Researcher: The target is the UPF0437 protein in the nifX-nifW intergenic region of Frankia alni.

Target sequence: MTPEPPAPDTASRDAENLDAAAAQQRLRKLHSKATRLKLDLHDLAEDLPIGWEGLLDVARRTYDAYAEIALLEGLAEKETSR

Starting antibody Fv, numbered sequentially along each chain: VH: QVQLVQSGAEVKKPGSSVKVSCKASGYTVITLSSSWVRQAPGQGLEYLGIIRISYGYTNYNEKFKGRVTITADKSTSTAYMELSSLRSEDTAVYYCARKVYDLSGDFSSSLVWGQGTMVTVSS VL: DVVMTQSPLSLPVTLGQPASISCRSSQSLVRIDGINLLYWFQQRPGQSPRRLIYKVSNRDSGVPDRFSGSGSGTDFTLKISRVEAEDVGVYYCMQGYTGPYTFGQGTKLEIK

In silico complex, binder last:
């Protein structure tokens, strides 16, 4: 069972409506960051057992990036289907 | 294409410290890890340690653990190796090497090396 | 530390002939997933080292196919099927299984 993405922060509802272009730019930047984190995770796995002490931190950062992507893509799809 | 450029040769007195830099430059820089290896004149290769640049995690050869410090500056794509309490047997060429991934599609990796930095320790 | 022992330490070879370098580790290099963490490096005269082979038998990008690696556990071999003039240099094996990474003493390949 995969973890659920974090719920959106309610404080940003008004910003969502006015900044659709900014949200798309943030999503593009986040995909770029997530690709970088994926490579870091891959490289760590290649060197194991050396470096195992950092594995959970590397995995957490990767998870957080993809969780935010899923949240933003879900919000964008909801907006478009209206 | 990635190139690693190291700082210039140094002459040091026993008991002092040296800090060697290793800057990555070129086409695309995905800096994953930076390793450091040395070679005394006429001798083989000796591993010093590694840093995972994005995270700052280090692993050192225990022979040097009290004397070697490896750091990195992500904003300048530069890694550093500092060796303290220098002795004459630390005279060597110091090399950095980095694992680099090509982001253009197939994620193939390569190991790229700096040109080496001669450190001479003499009284 | 894991001790890596190479033989021979000096290897004179006639151009066009094969060369073979042995590397032995003081303990097994097999990771639990079956992968042997053994690497081969080349250092040409006056140059930085370069990696030739990773994880026993995988050639790095740009390494000619006349270079091949084999072995498992504690015994490993680098072979050059037909030695060329550019192959002159020192060859090192390295283990990546247990920190610190350790190298063999080197094998100096020369054209006789």
């Amino acid at each position: 069972m995969t973890p659920e993405p974090p719920a959106p922060d309610t404080a940003s509802r008004d910003a969502e409506n006015l900044d659709a272009a900014a949200a798309q730019q943030r999503l593009r930047k986040l995909h770029s960051k997530a690709t970088r984190l994926k490579l870091d995770l891959h490289d760590l796995a290649e060197d194991l057992p050396i470096g195992w002490e950092g594995l959970l931190d590397v995995a957490r950062r990767t998870y957080d990036a993809y969780a935010e992507i899923a949240l933003l893509e879900g919000l964008a799809e909801k907006e478009t289907s209206r | 294409q990635v190139q690693l450029v190291q700082s210039g040769a140094e002459v040091k007195k026993p008991g002092s410290s040296v800090k060697v830099s290793c800057k990555a430059s070129g086409y695309t820089v995905i800096t994953l890890s930076s390793s450091w290896v040395r070679q005394a004149p006429g001798q083989g290769l000796e591993y010093l340690g590694i840093i995972r640049i994005s995270y700052g995690y280090t692993n050192y050869n225990e022979k040097f653990k009290g004397r070697v410090t490896i750091t990195a500056d992500k904003s300048t794509s530069t890694a550093y190796m500092e060796l303290s309490s220098l002795r004459s047997e630390d005279t060597a060429v110091y090399y950095c090497a980095r694992k680099v991934y090509d982001l253009s599609g197939d994620f193939s990796s390569s190991l790229v090396w700096g040109q080496g930095t001669m450190v001479t320790v003499s009284s | 530390d894991v001790v890596m022992t190479q033989s021979p330490l000096s290897l004179p070879v006639t151009l066009g002939q094969p060369a073979s370098i042995s590397c032995r580790s003081s303990q097994s290099l097999v990771r639990i997933d079956g992968i042997n963490l053994l690497y081969w490096f080349q250092q040409r005269p006056g140059q930085s080292p370069r990696r030739l082979i990773y994880k026993v038998s995988n050639r790095d990008s740009g390494v000619p196919d006349r270079f091949s690696g084999s072995g498992s556990g504690t015994d490993f071999t680098l072979k050059i099927s037909r030695v060329e003039a550019e192959d002159v240099g020192v060859y090192y094996c390295m283990q990546g299984y247990t920190g610190p990474y350790t190298f063999g003493q080197g094998t100096k390949l020369e054209i006789k």

Modeller: Every structure and outcome here is a prediction about the interface, and none has been checked by experiment.

Researcher: What does light-chain G96→I, in CDR-L3, do?

Modeller: The modelled interface deteriorates. The glycine only grazes target I50, and with isoleucine the antibody has no reliable placement on the target. A branched side chain may crowd the loop, or the backbone may need glycine's flexibility.

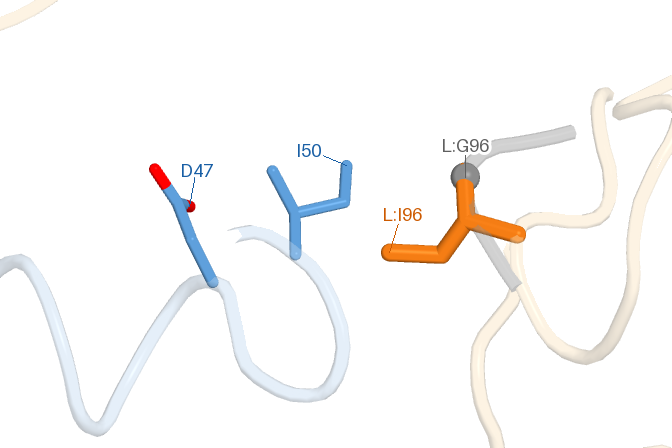
Light-chain G96→I is shown with the old residue in gray, the new one in orange, and target D47 and I50 in blue. The close-ups each come from a single predicted structure, whose polar contacts are dashed; the text follows the consensus of the predictions, so the two can differ.

Researcher: How about heavy-chain Y57→L + light-chain Y101→F, in CDR-H2 and CDR-L3?

Modeller: That pair is expected to hurt. Heavy-chain Y57 lies against target G54 and D57 and hydrogen-bonds to the latter, while light-chain Y101 rests on target I50. The variant yields no trustworthy arrangement. Leucine's side chain cannot make that hydrogen bond, a plausible cost, but either change could be responsible.

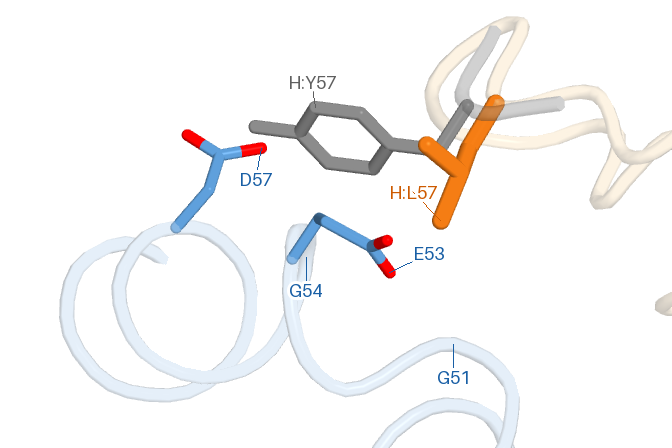
Heavy-chain Y57→L appears beside target G51, E53, G54 and D57.

Researcher: And heavy-chain V29→W + light-chain R31→W, in CDR-H1 and CDR-L1?

Modeller: The predicted interface deteriorates. In the incumbent, the best design so far, heavy-chain V29 just brushes target R36, and light-chain R31 hydrogen-bonds to the backbone of target L48. With the tryptophans, the complex cannot be modelled confidently. Their bulk may be hard to accommodate at either site.

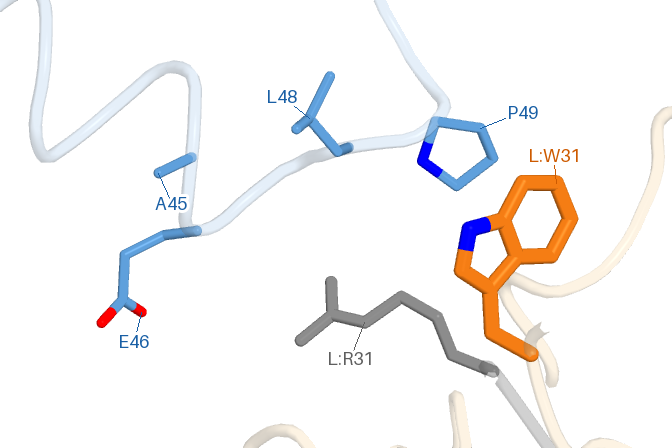
Light-chain R31→W is drawn with target A45, E46, L48 and P49.

Researcher: What happens with heavy-chain Y101→Q, in CDR-H3?

Modeller: The modelled interface holds about level, so the incumbent stays. Tyrosine lies across target L39, H42 and D43, whereas glutamine keeps only L39. Heavy-chain L32 also leaves target D40, and heavy-chain K74 approaches the like-charged target R36. New hydrogen bonds from light-chain R31 to the target backbone at A45 and E46 may offset those costs.

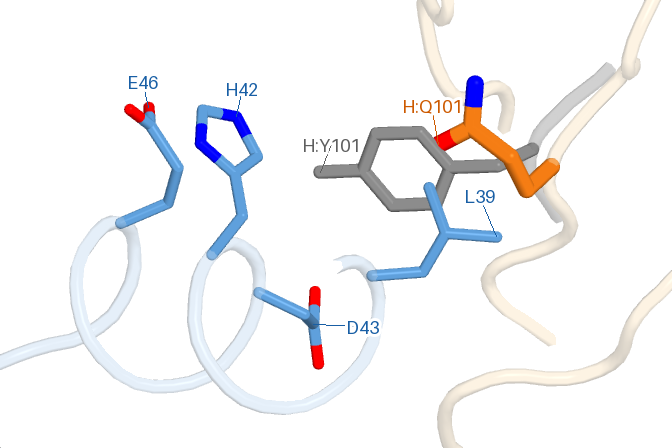
Heavy-chain Y101→Q is shown near target L39, H42, D43 and E46.

Researcher: What about heavy-chain L32→Y + K99→E, in CDR-H1 and CDR-H3?

Modeller: Together they are expected to hurt. Heavy-chain L32 sits against target L39, D40 and D43, and heavy-chain K99 forms salt bridges with target D43 and D47. No dependable complex emerges afterwards. Glutamate facing those aspartates would probably be repelled, though the larger residue at 32 may also matter.

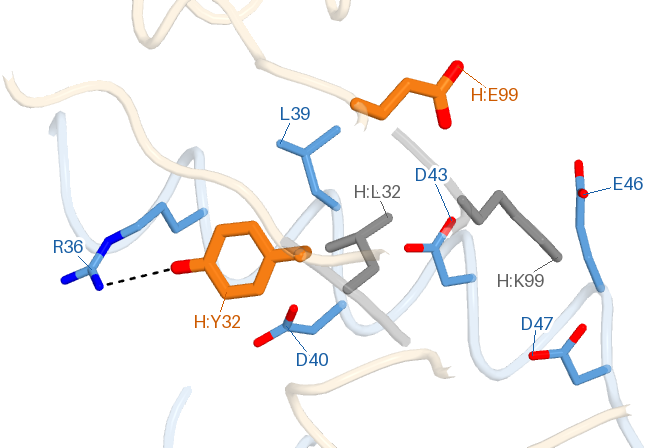
Heavy-chain L32→Y + K99→E appear among target R36, L39, D40, D43, E46 and D47.

Researcher: How does light-chain R31→K + Y101→R fare?

Modeller: It makes little predicted difference and is not kept. Lysine preserves the hydrogen bond to the target L48 backbone. The new arginine still rests on target I50 and adds a salt bridge to target D47. Hydrogen bonds also appear from heavy-chain T31 to target R36 and from the heavy-chain F107 backbone to target H42. The contacts do not explain why these additions bring no gain.

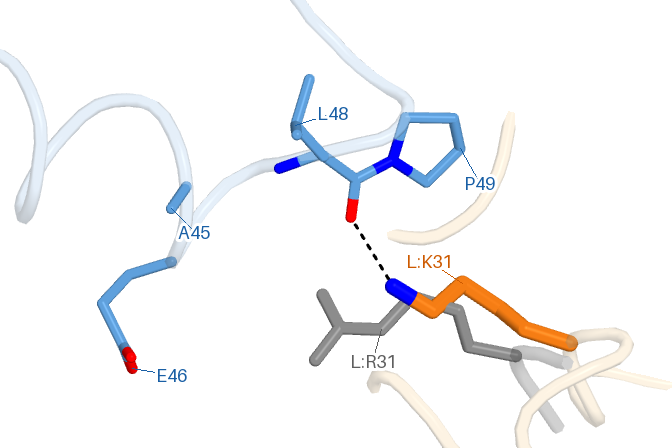
Light-chain R31→K is pictured with target A45, E46, L48 and P49.

Researcher: And heavy-chain Y55→W + light-chain K55→R, in CDR-H2 and CDR-L2?

Modeller: In this round the modelled interface deteriorates. Heavy-chain Y55 hydrogen-bonds to target D40 and nestles against target D40, V58 and R61, while light-chain K55 pairs with the charge of target E46. Although aromatic character and positive charge are conserved, the variant's placement is uncertain. Shape may matter at one or both sites.

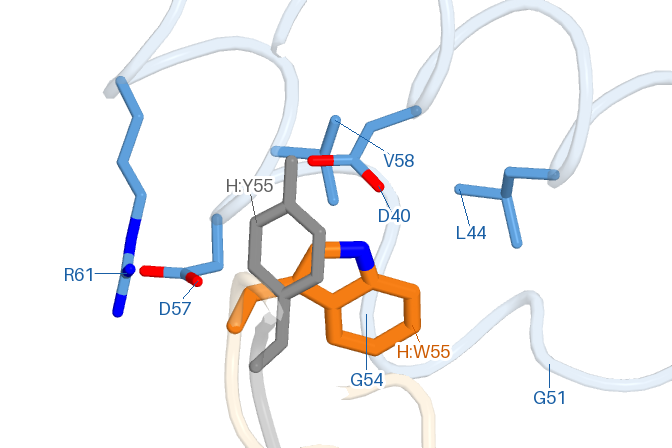
Heavy-chain Y55→W is shown with target residues including D40, D57, V58 and R61.

Researcher: What does light-chain R31→L do alone?

Modeller: It is expected to hurt. Leucine's side chain cannot donate arginine's hydrogen bond to the target L48 backbone, and no convincing arrangement remains. Since the lysine variant holds level and the tryptophan variant deteriorates, this position seems to prefer a long, flexible, positively charged donor.

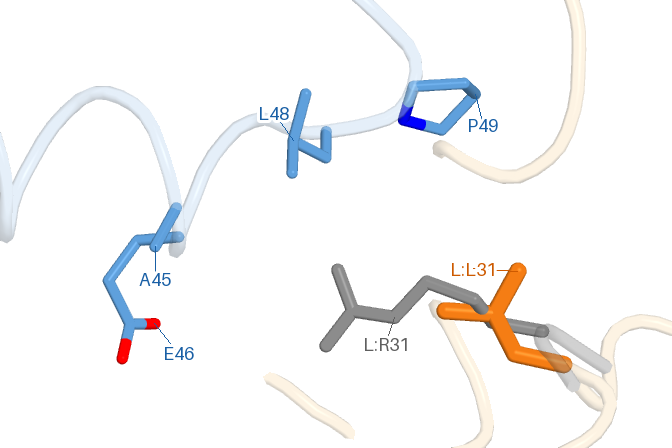
Light-chain R31→L appears next to target A45, E46, L48 and P49.

Researcher: What about heavy-chain L32→P?

Modeller: The modelled interface improves, and this becomes the incumbent. Like leucine, proline sits against target L39, D40 and D43. Neighbouring heavy-chain S33 gains a hydrogen bond to target D43, and light-chain Y97 settles onto target P49. Proline restricts the backbone, so it may hold CDR-H1 in a shape that suits the target helix.

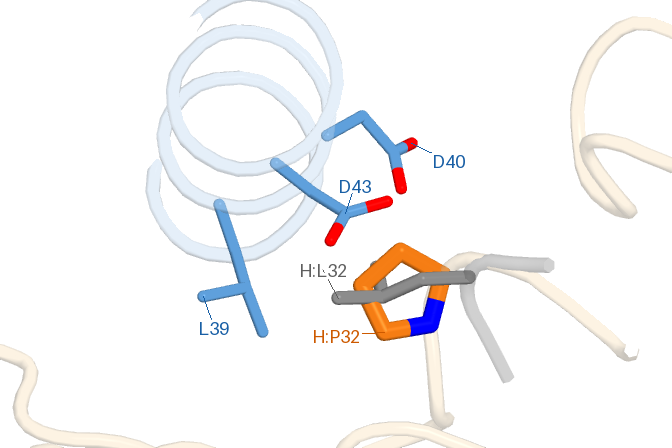
Heavy-chain L32→P is drawn beside target L39, D40 and D43.

Researcher: On that background, how does heavy-chain Y57→W do?

Modeller: The predicted interface deteriorates. Tryptophan leans on target G51, giving up tyrosine's packing against target G54 and D57 and its hydrogen bond to D57. Heavy-chain S33 loses its bond to target D43, and heavy-chain I30 and R52 stop packing against target R36 and D47, respectively. As the leucine variant also fares poorly, tyrosine's size and hydroxyl may both suit this spot.

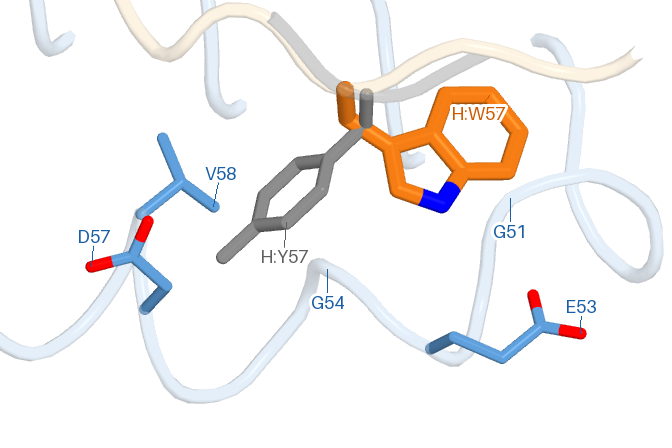
Heavy-chain Y57→W is shown with target G51, E53, G54, D57 and V58.

Researcher: And heavy-chain Y55→T + light-chain G99→L, the latter in CDR-L3?

Modeller: The prediction is essentially unchanged, so neither is adopted. Threonine only skims target G54, D57 and V58, losing tyrosine's packing, while leucine packs against target I50, which glycine hardly reaches. The antibody shifts: heavy-chain R52 gains a salt bridge to target D40, but heavy-chain P32 leaves target L39 and heavy-chain S33 loses its bond to target D43. Gains and losses may cancel.

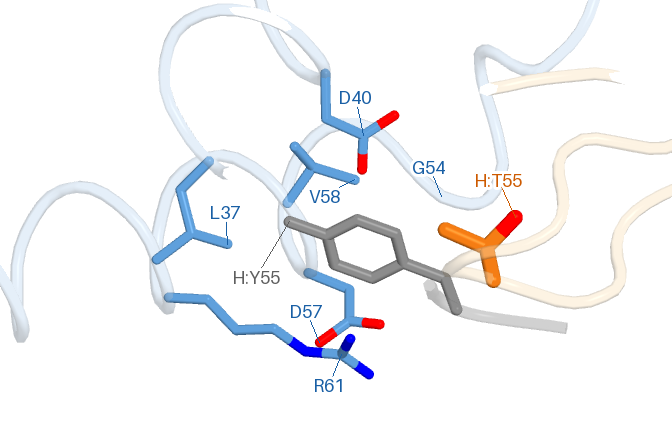
Heavy-chain Y55→T appears among target L37, D40, G54, D57, V58 and R61.

Researcher: What comes of heavy-chain S33→T + light-chain Y101→R?

Modeller: This pair is expected to help, and both changes join the incumbent. Threonine loses serine's hydrogen bond to target D43 and scarcely meets it. Arginine keeps tyrosine's packing against target I50 and adds a salt bridge to target D47. Meanwhile heavy-chain R52 trades its salt bridge with target D47 for one with D40, also bonding to that residue's backbone, and heavy-chain S54 lets go of target D40. The acidic patch may be better covered this way. However, the same arginine brings no gain alongside light-chain R31→K, so the credit belongs to the pair on this background.

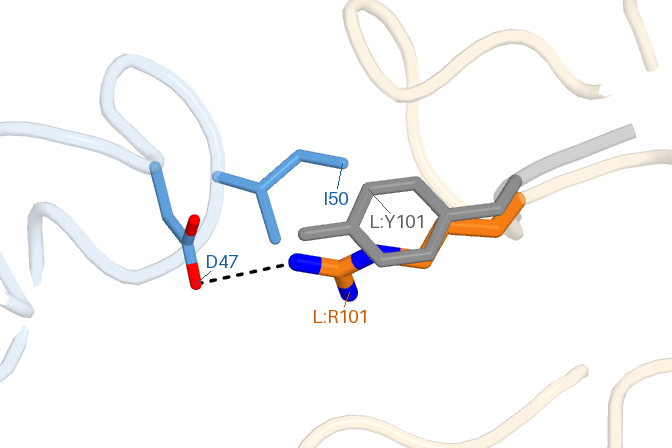
Light-chain Y101→R is pictured beside target D47 and I50.

Researcher: How about heavy-chain F107→W + light-chain R101→W, in CDR-H3 and CDR-L3?

Modeller: The modelled interface neither improves nor deteriorates appreciably, and the incumbent stands. Either ring at heavy-chain 107 covers target K38, L39 and H42. Light-chain W101 keeps target I50 but loses the salt bridge to target D47, suggesting that bridge is dispensable here. New packing, such as heavy-chain L103 against target L39, may compensate.

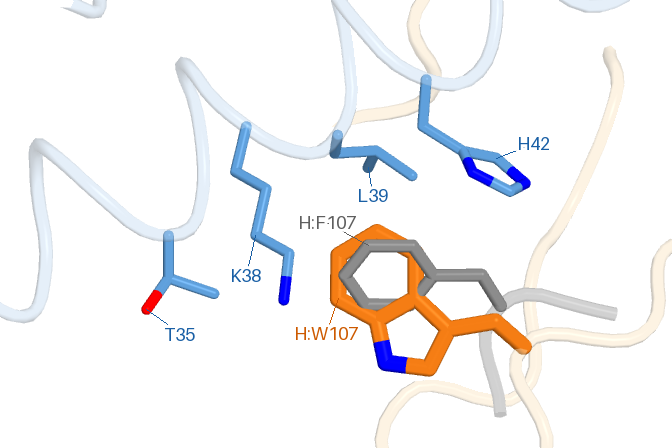
Heavy-chain F107→W is drawn with target T35, K38, L39 and H42.

Researcher: And heavy-chain T28→N + light-chain G99→L?

Modeller: The modelled interface improves slightly, and both are kept. Neither residue at heavy-chain 28, in CDR-H1, makes lasting contact with the target. Leucine turns glycine's glancing touch on target I50 into hydrophobic packing. That is a plausible source of the gain, but the change is never isolated, and its pairing with heavy-chain Y55→T only holds level.

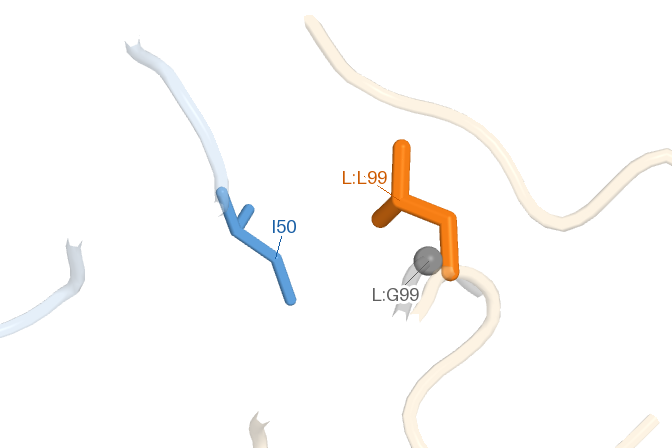
Light-chain G99→L is shown next to target I50.

Researcher: Which design is best overall?

Modeller: The one carrying heavy-chain T28→N + L32→P + S33→T and light-chain G99→L + Y101→R. Its modelled interface improves greatly on the start, though confidence in that interface is moderate.

Final sequence: VH: QVQLVQSGAEVKKPGSSVKVSCKASGYNVITPTSSWVRQAPGQGLEYLGIIRISYGYTNYNEKFKGRVTITADKSTSTAYMELSSLRSEDTAVYYCARKVYDLSGDFSSSLVWGQGTMVTVSS VL: DVVMTQSPLSLPVTLGQPASISCRSSQSLVRIDGINLLYWFQQRPGQSPRRLIYKVSNRDSGVPDRFSGSGSGTDFTLKISRVEAEDVGVYYCMQGYTLPRTFGQGTKLEIK

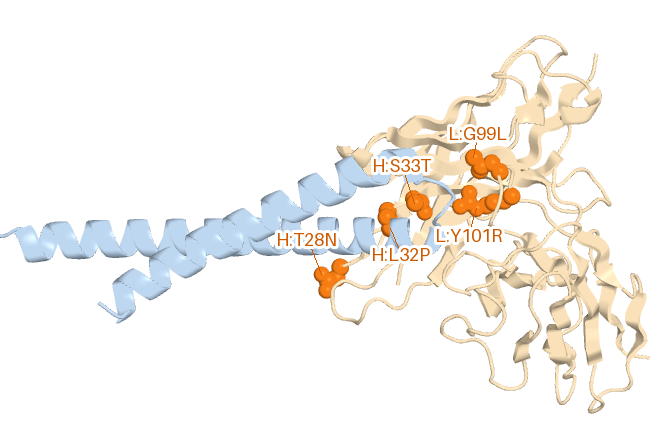
The whole final complex shows the target in pale blue and the antibody in pale orange, with side chains that differ from the start as orange spheres.

Researcher: What does this target want from a binder?

Modeller: The predictions favor positive side chains along its acidic helix: heavy-chain R52 at target D40 and D43, heavy-chain K99 at target D43 and D47, and light-chain K55 at target E46. Light-chain 31 suits arginine or lysine, donating to the target backbone at L48.

Around those charges, they favor aromatic packing, with heavy-chain Y55 and Y57 against the target stretch from G54 to R61, and heavy-chain Y101 and F107 around target L39 and H42. Of these, Y57 looks least tolerant of replacement. Proline at heavy-chain 32 is the only change predicted to help in isolation. The target loop at P49 and I50 suits side chains with nonpolar surface, supplied by light-chain Y97, L99 and R101, whose charged tip also reaches target D47.

The predictions argue against isoleucine at light-chain 96, leucine at light-chain 31 and tryptophan at heavy-chain 57. With less certainty, because the evidence comes from paired changes, they discourage an acid at heavy-chain 99 and tryptophan at heavy-chain 29 or 55 or light-chain 31.